The surface this binder covers is a stretch of β-strands and loops on a DUF5606 domain-containing protein from Reichenbachiellaceae. The strands expose hydrophobic side chains, with polar and charged groups around them.

The target sequence is: MAAINLQKIVAVKGQPGLFHLINYNSKGYFLQPFEGGATRFFSNEKGKVLAVGNVDLKLKEGSINSLQIFLQMKDTEVPSQNTSNDDISFFFEQLIPNLDDSVAPSHLEKVWKWYHLIADQYQMHDLVNDEDDGLNII

The starting design, a 92-residue minibinder, is: SEEMEELEKERKFMKEFIYDMLEKYKDNPEMYERLLKFFIKILENYYERLAKRKEKEESEEDKEVLQKLMEQAKALIKELKKKLEEHRKKNQ

In silico complex, binder last:
């Protein structure tokens, strides 16, 4: 199985779930939903498309990238998808003790949701975060 | 409406994207054919999404924009299918 690059997994503002990045250029993005279905075009608009691999959580000193967070999560009992925000916040406080106090619960919930969406499709040890990976056409 | 303006902008950029990619790979026959097949399928699905969105729309002005976008998609599909057929004959 080829490595799965977090730079090729994206979220879209105003759209539920995650997408595979199929192709992109200065005009926009062709994205395919994780749940399957047709690849869709989204125009290049500032802040609309966010690569999961570009997401960090702030630490008291420095930051921790989404890939490292997911790798740490896989070795624990991650709360199920029907868990309260308080339980999610408590989970991350135990997982990452040096997490900065400024990190909003909504950011933690987002990372937790992404973990489950990705884990439903891939093994965490197959993930990479490679900014230099070029565009591929299936 | 604001939604319709966004859809028209997206259609413009999508068309430009498609032709940029076809031009980039014009000298690679295998990739050029794969791109044509890929974009035709994308546009057929896009046409269907526009049709479904039009059925839900109550504004006659917005329905007209959606109909125009559908006709443009159909025309582009026809153009790409023609390019695909010509490409296959050329590379027999």
């Amino acid at each position: 199985m080829a490595a799965i690059n977090l730079q090729k997994i994206v979220a879209v503002k105003g759209q539920p779930g995650l997408f595979h990045l199929i192709n992109y250029n200065s005009k926009g993005y062709f994205l395919q939903p994780f749940e399957g279905g047709a690849t869709r075009f989204f125009s290049n608009e500032k802040g609309k498309v966010l690569a999961v691999g570009n997401v960090d959580l702030k630490l008291k000193e420095g930051s921790i990238n989404s890939l490292q967070i997911f790798l740490q999560m896989k070795d624990t009992e991650v709360p199920s998808q029907n868990t309260s925000n308080d339980d999610i916040s408590f989970f991350f406080e135990q997982l990452i003790p040096n997490l900065d106090d400024s990190v909003a619960p909504s950011h933690l919930e987002k990372v937790w949701k992404w973990y489950h969406l990705i884990a439903d499709q891939y093994q965490m040890h197959d993930l990479v975060n490679d900014e230099d990976d070029g565009l591929n056409i299936i | 409406s604001e939604e319709m303006e966004e859809l028209e902008k997206e259609r413009k950029f999508m068309k430009e994207f498609i032709y940029d990619m076809l031009e980039k790979y014009k000298d690679n026959p295998e990739m050029y054919e794969r791109l044509l097949k890929f974009f035709i399928k994308i546009l057929e699905n896009y046409y269907e999404r526009l049709a479904k969105r039009k059925e839900k729309e109550e504004s006659e002005e917005d329905k007209e924009v959606l109909q125009k976008l559908m006709e443009q998609a159909k025309a582009l599909i026809k153009e790409l299918k023609k390019k695909l057929e010509e490409h296959r004959k050329k590379n027999q």

Binder helix 1 lays F13, M14 and F17 over the region around target F30 and F41, while its E16 and D20 form salt bridges with target K27. Helix 2 sets F38, F39 and I42 against target I22, F30 and T39.

All structures and outcomes here are computed predictions, and none comes from an experiment. Each candidate is made from the best design so far, called the reference, and compared with it.

We begin with M14V and L35F, which probably bind far more loosely than the reference. Binder M14 rests on target F30 and F41, and binder L35 on target I137. The candidate has no reliable pose. Short, branched valine may not reach both rings, though the extra bulk at 35 could also be responsible.

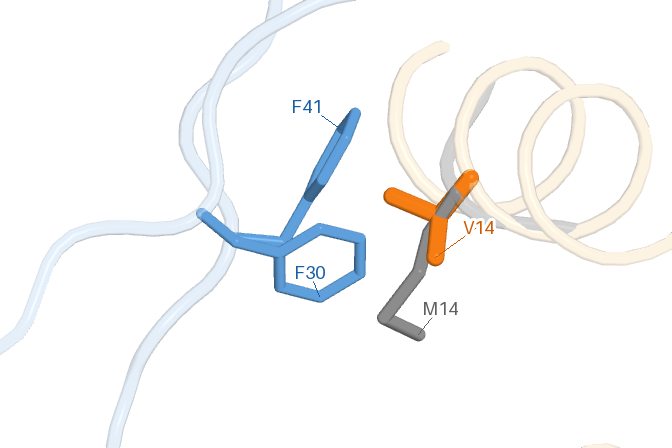
M14V is overlaid on the earlier pose beside target F30 and F41, with the old side chain gray, the new one orange and target residues blue. In every panel, a dashed line is a polar contact in that particular model; the text counts only contacts that most of the models share.

With M14L and E16Q, the interface is likely much worse. Leucine is less flexible than the methionine lying across target F30 and F41, and glutamine lacks the charge for the salt bridge to target K27. Either could matter, and no dependable pose emerges to separate them.

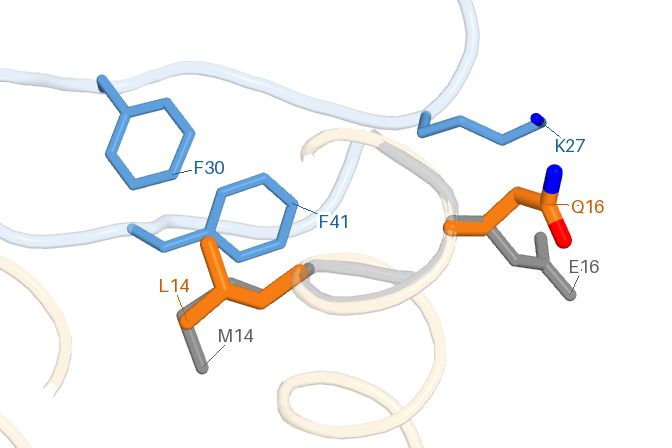
M14L and E16Q are overlaid on the earlier pose near target K27, F30 and F41.

The candidate with R11Y and F13I is predicted to be a far better binder. Position 11 makes no steady target contact before or after. Binder I13 keeps the packing against target F41 and S43 and adds K27. Nearby, binder E10 gains hydrogen bonds to the side chain and backbone of target S43, and binder E6 is no longer close to the like-charged target E45, although the E16 salt bridge goes. The smaller side chain may let helix 1 settle more favorably. Both changes are carried forward.

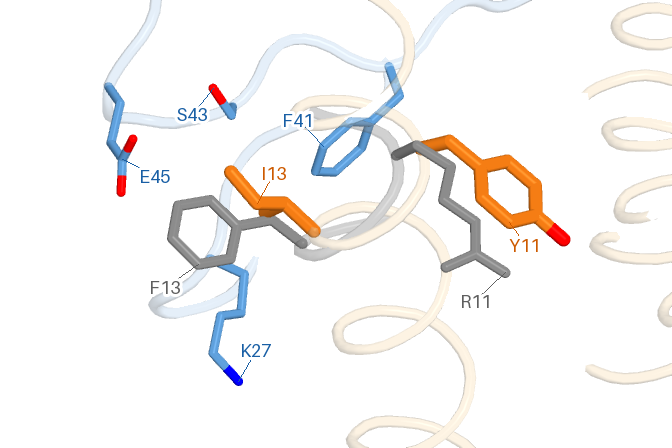
F13I and R11Y are shown with target K27, F41, S43 and E45.

Next come F17L and D20K, and the computed verdict is a large loss. In the reference, binder F17 lies among target N23, Y24, N25, K27, G28, F30 and F41, while binder D20 pairs with K27. Now the binder adopts a different pose, with L17 on target F90 and K20 lacking a steady partner. Reduced packing and a lysine facing a lysine plausibly disfavor the original site.

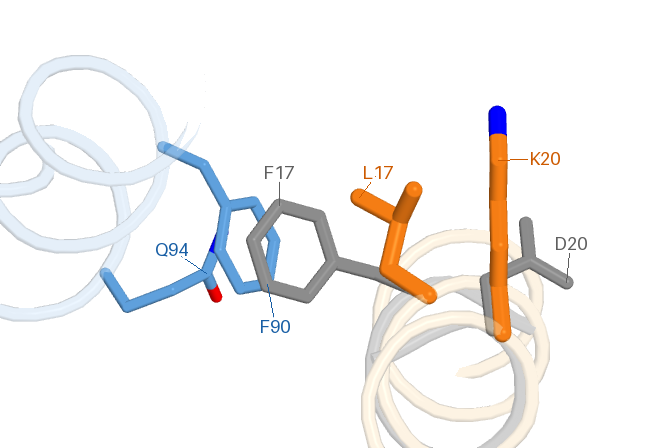
F17L and D20K are shown with target F90 and Q94, the old binder overlaid on the new pose.

One would expect the E10A and F17M candidate to bind much more weakly. Alanine cannot make the side-chain hydrogen bonds of binder E10 to target S43, and methionine replaces a broadly packed ring with a flexible chain. The candidate cannot be placed with confidence.

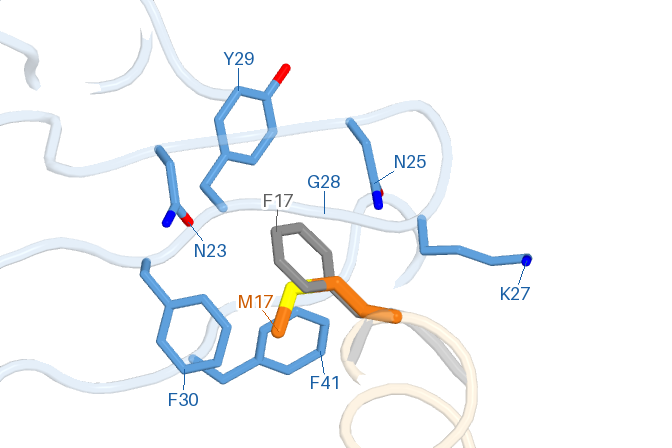
F17M is overlaid on the earlier pose among target N23, N25, K27, F30 and F41.

The binder is altered by E16D and F38W, and its predicted grip loosens. Binder D16 packs against target K27, which E16 only grazed, but binder F17 loses its own contact there. On helix 2, W38 keeps target I22 and F30 and loses I138. A larger ring does not necessarily cover more of the target.

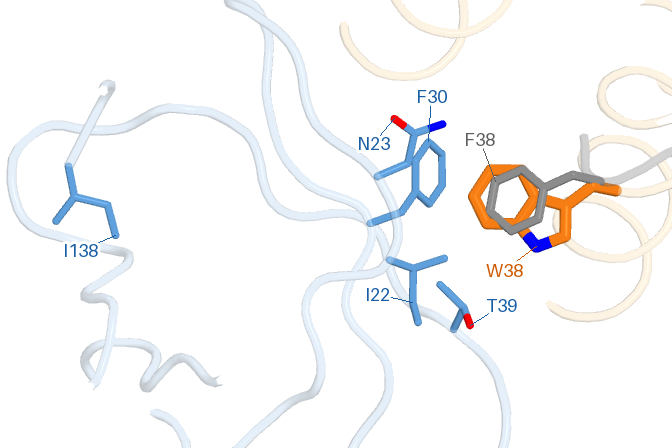
F38W is shown with target I22, F30 and I138.

Consider F17P with I42M: probably far looser than the reference, with no trustworthy pose. Proline removes the ring at 17 and, lacking a backbone NH, probably disturbs helix 1. Replacing binder I42, which sits on target F30 and T39, may add to the cost.

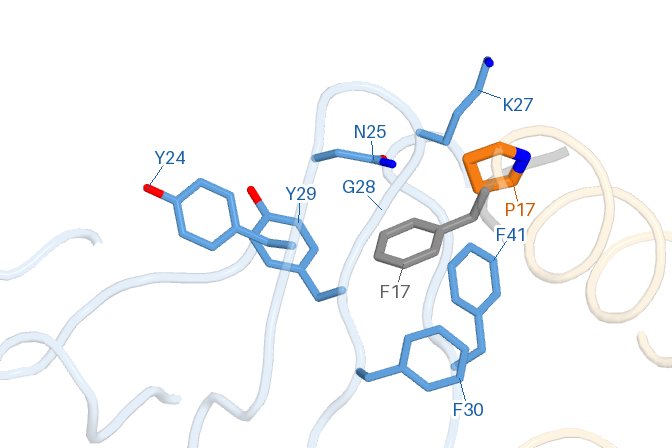
F17P is overlaid on the earlier pose near target N25, K27, F30 and F41.

For I13R and R49A, the interface is likely much poorer, and the pose is unresolved. Alanine should relieve repulsion between binder R49 and target R40. Arginine at 13, however, brings positive charge where isoleucine packed against target K27, F41 and S43, which seems the likelier problem.

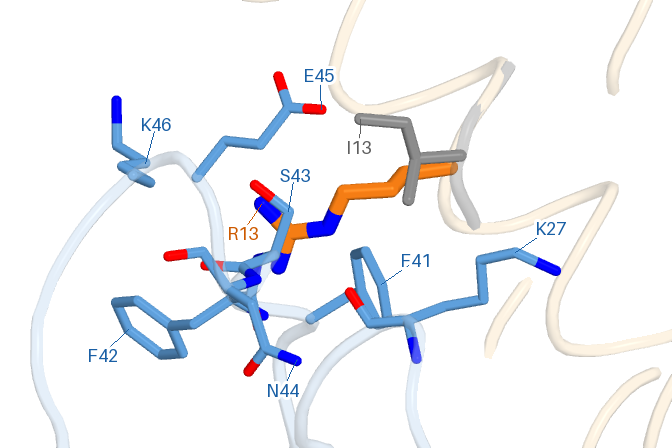
I13R is overlaid on the earlier pose near target K27, F41 and S43.

M21Q with R49E makes a better binder in the prediction. Binder M21 only brushed target N25, whereas Q21 packs against it and hydrogen bonds to both N23 and N25, amide meeting amide. Binder E49 has no steady contact but removes the positive charge near target R40. Binder Y25 and M31 also gain packing on target L135, while binder N45 leaves target A38. Either change may help, and both enter the reference.

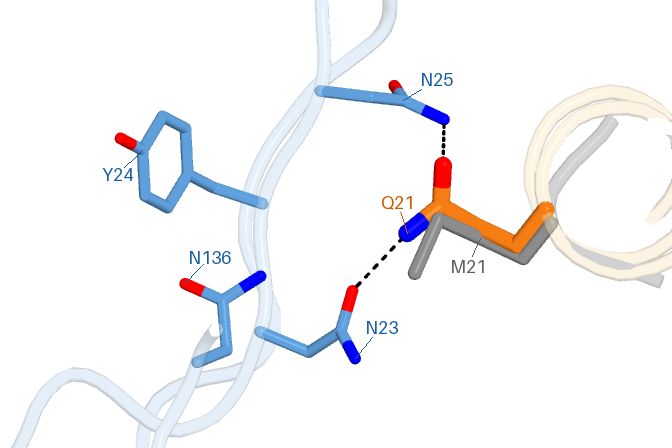
M21Q is shown with target N23, Y24, N25 and N136.

For E10D and E16I, the predicted verdict is a heavy loss. Binder I16 still lies against target K27. Binder D10 forms a salt bridge with target K46 but gives up the hydrogen bonds to S43. Since aspartate keeps the charge, glutamate's extra reach may be what matters, though position 16 also loses an acid.

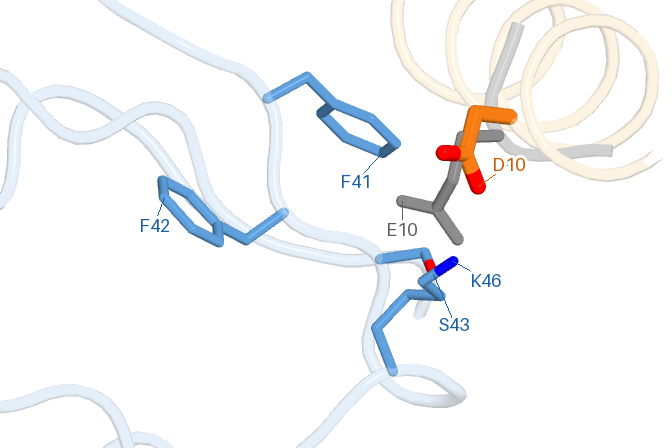
E10D is shown with target F41, S43 and K46.

With E6D and F38I, one would expect weaker binding. Binder D6 preserves the salt bridge that E6 now makes to target K46. Binder I38 touches target I138 instead of I22 and F30, and the packing on target L135 disappears. Despite new contacts from binder I18 and N45, this suggests that phenylalanine at 38 seats helix 2 better.

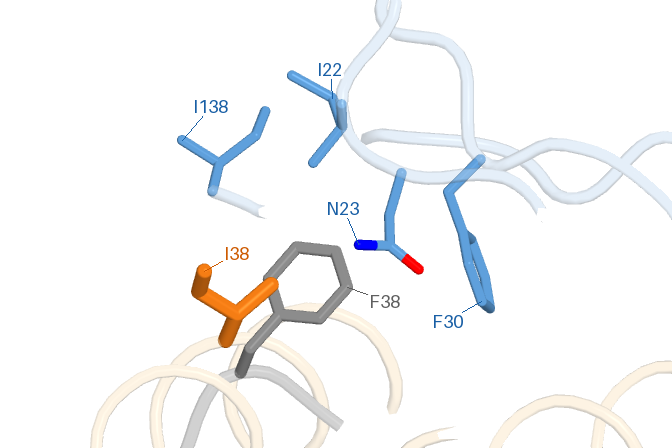
F38I is shown with target I22, F30 and I138.

Changing the binder by E16D and F17L greatly loosens its modelled grip. Both side chains contact target K27 in the reference, and both become smaller. No convincing pose results. Each change has already appeared in a losing pair, so neither can take the blame alone.

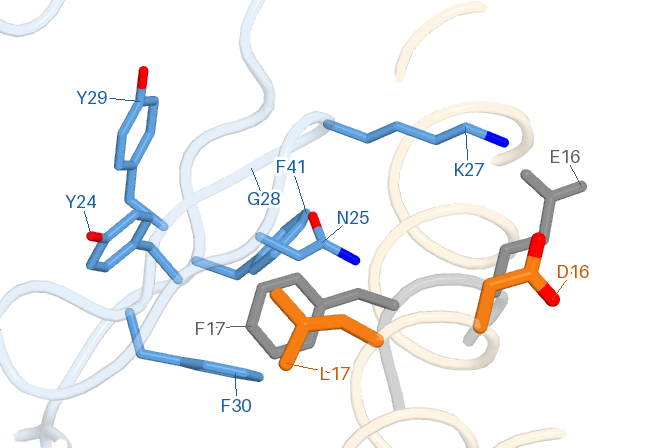
F17L and E16D are shown with target N25, K27, F30 and F41.

Now take F17W and Y25Q: probably much looser, with no settled pose. Tryptophan may be too bulky for the space between target N25, K27, F30 and F41, and glutamine removes the binder ring that rested on target L135.

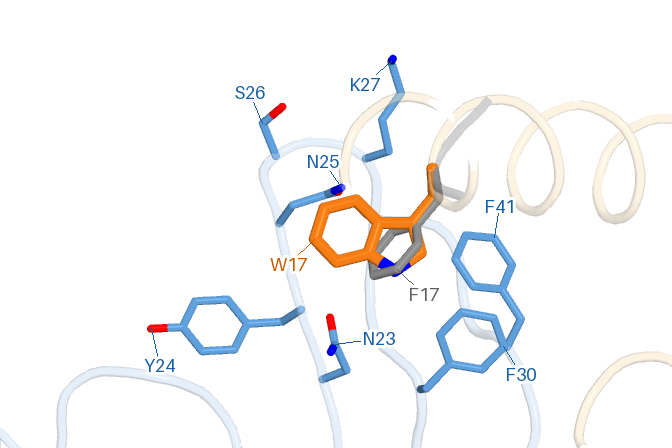
F17W is overlaid on the earlier pose among target N25, K27, F30 and F41.

With E6Y and F17V, the interface is likely better than the reference's. Binder position 6 trades its salt bridge to target K46 for a hydrogen bond to K48. Binder V17 touches less than phenylalanine did but retains target N25, K27, F30 and F41. Salt bridges form from binder E10 to target K48 and from binder E16 to target K27, while binder Q21 lets go of target N25.

Why does valine pass where leucine and methionine did not? Its compact shape may suit the site, but the partner changes differ, and the contacts do not settle the question. Both changes are carried forward.

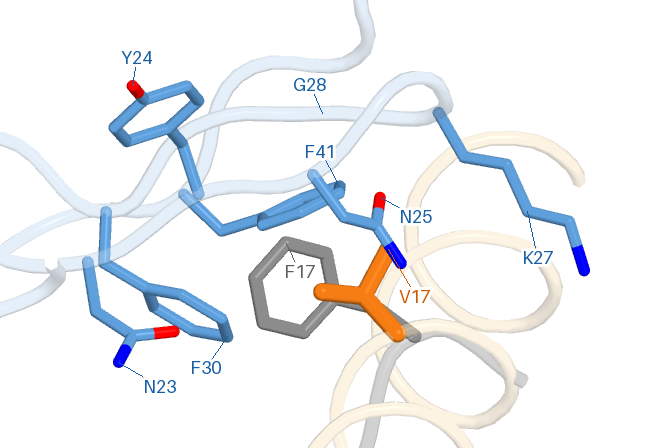
F17V is shown with target N25, K27, F30 and F41.

The K9M and I42F candidate is predicted to be a worse binder. Binder position 9 loses a marginal contact with target E45. Binder F42 adds target R40 and F41 to F30 and T39, yet the salt bridge from binder E10 to target K48 goes, as does some packing by binder L35 and F38. The bulkier ring may gain locally at its neighbors' expense.

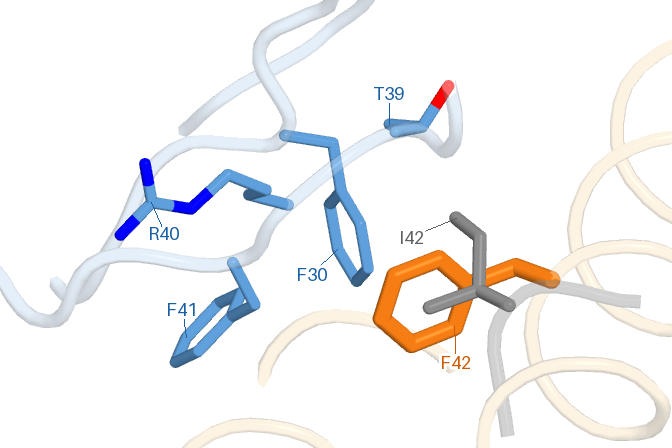
I42F is shown with target F30, T39, R40 and F41.

Next are M14W and V17E, and the computed verdict is a large loss. Both positions lie on target F30 and F41. Tryptophan may crowd these rings, and glutamate would be costly to bury against them, although there is no credible pose to confirm either idea.

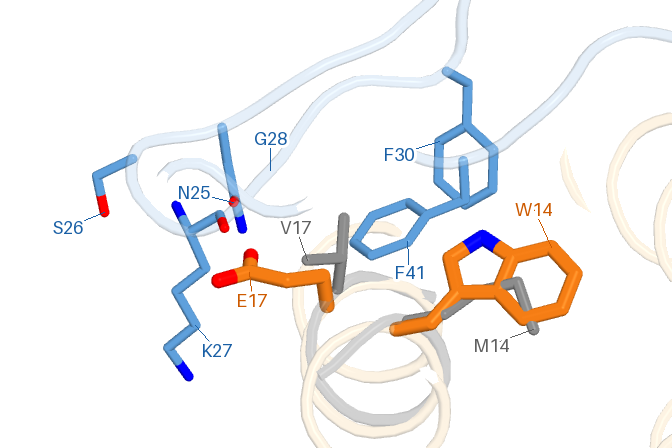
V17E and M14W are overlaid on the earlier pose near target K27, F30 and F41.

One would expect E10H with F39Y to bind far more weakly. Binder H10 packs against target F41 and bonds to its backbone, abandoning S43 and K48. Binder Y39 keeps target F30 and adds a hydrogen bond to N23. The links from binder Y6 to target K48 and binder D20 to target K27 also vanish, suggesting a wider disruption along helix 1.

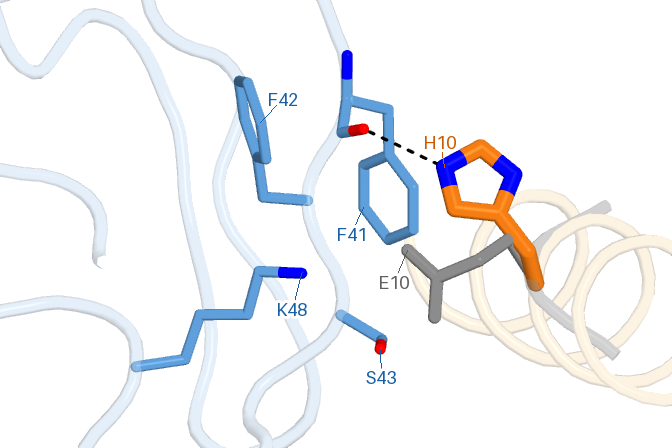
E10H is shown with target F41, S43 and K48.

The binder is altered by I13W and I18L, and its predicted hold slackens greatly, leaving the pose uncertain. Binder I13 fits against target K27, F41 and S43, and binder I18 against target F30. Crowding at 13 would agree with the earlier gain when phenylalanine left, but the altered branching at 18 may contribute.

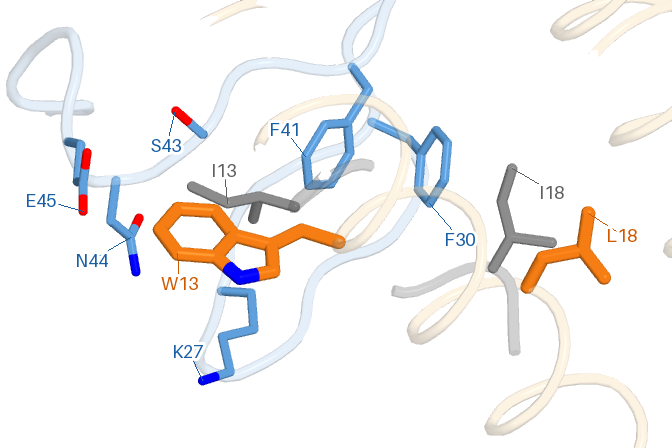
I13W and I18L are shown with target K27, F30, F41 and S43.

Consider K24Y with F39Y: probably indistinguishable from the reference, which is retained. Binder position 24 loses a faint contact with target N136. Binder Y39 stays on target F30 and hydrogen bonds to N23 as binder Q21 loses that bond, apparently an even exchange. This tolerance of F39Y points to E10H as the main cause of their earlier joint loss.

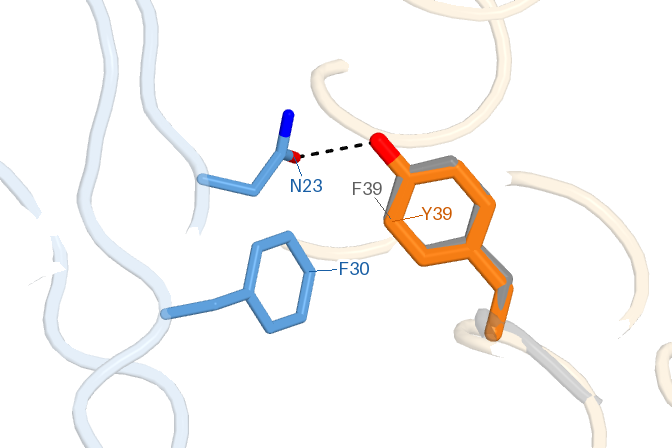
F39Y is shown with target N23 and F30.

The best design overall carries E6Y, R11Y, F13I, F17V, M21Q and R49E. It is predicted to bind far better than the start, with a confidently modelled interface.

Its sequence is: SEEMEYLEKEYKIMKEVIYDQLEKYKDNPEMYERLLKFFIKILENYYEELAKRKEKEESEEDKEVLQKLMEQAKALIKELKKKLEEHRKKNQ

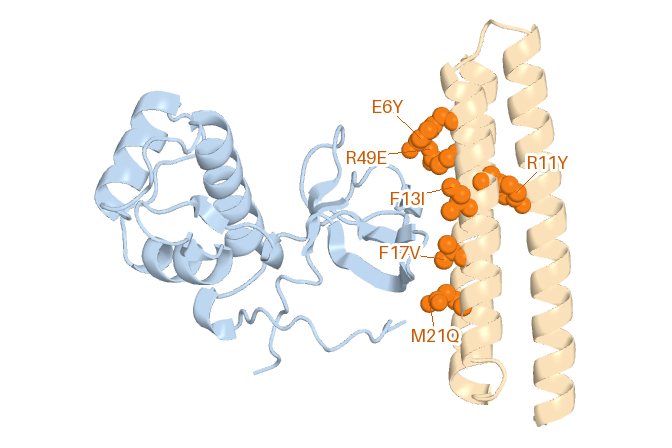
The final complex is shown with the target pale blue, the binder pale orange and side chains that differ from the start as orange spheres.

For this target, the predictions favor closely fitted hydrophobic cover over F30 and F41. Binder I13, M14, V17 and I18 supply it from helix 1, and F38, F39 and I42 from helix 2, with F38 also reaching target I22. Position 13 seems to suit a compact branched side chain, 14 methionine, 38 phenylalanine, and 39 either phenylalanine or tyrosine. Position 17 accommodates valine or phenylalanine, so size alone is no guide there.

Around this core, the predictions favor matched polar partners: glutamate at binder position 10 for target S43 and K48, tyrosine at 6 for K48, acids at 16 and 20 for K27, and glutamine at 21 for N23. Because the changes came in pairs, these preferences remain inferences. They argue against charge or proline in the core, tryptophan at 13, 14, 17 or 38, shortening or replacing binder E10, and added bulk that wins local contacts while costing those nearby.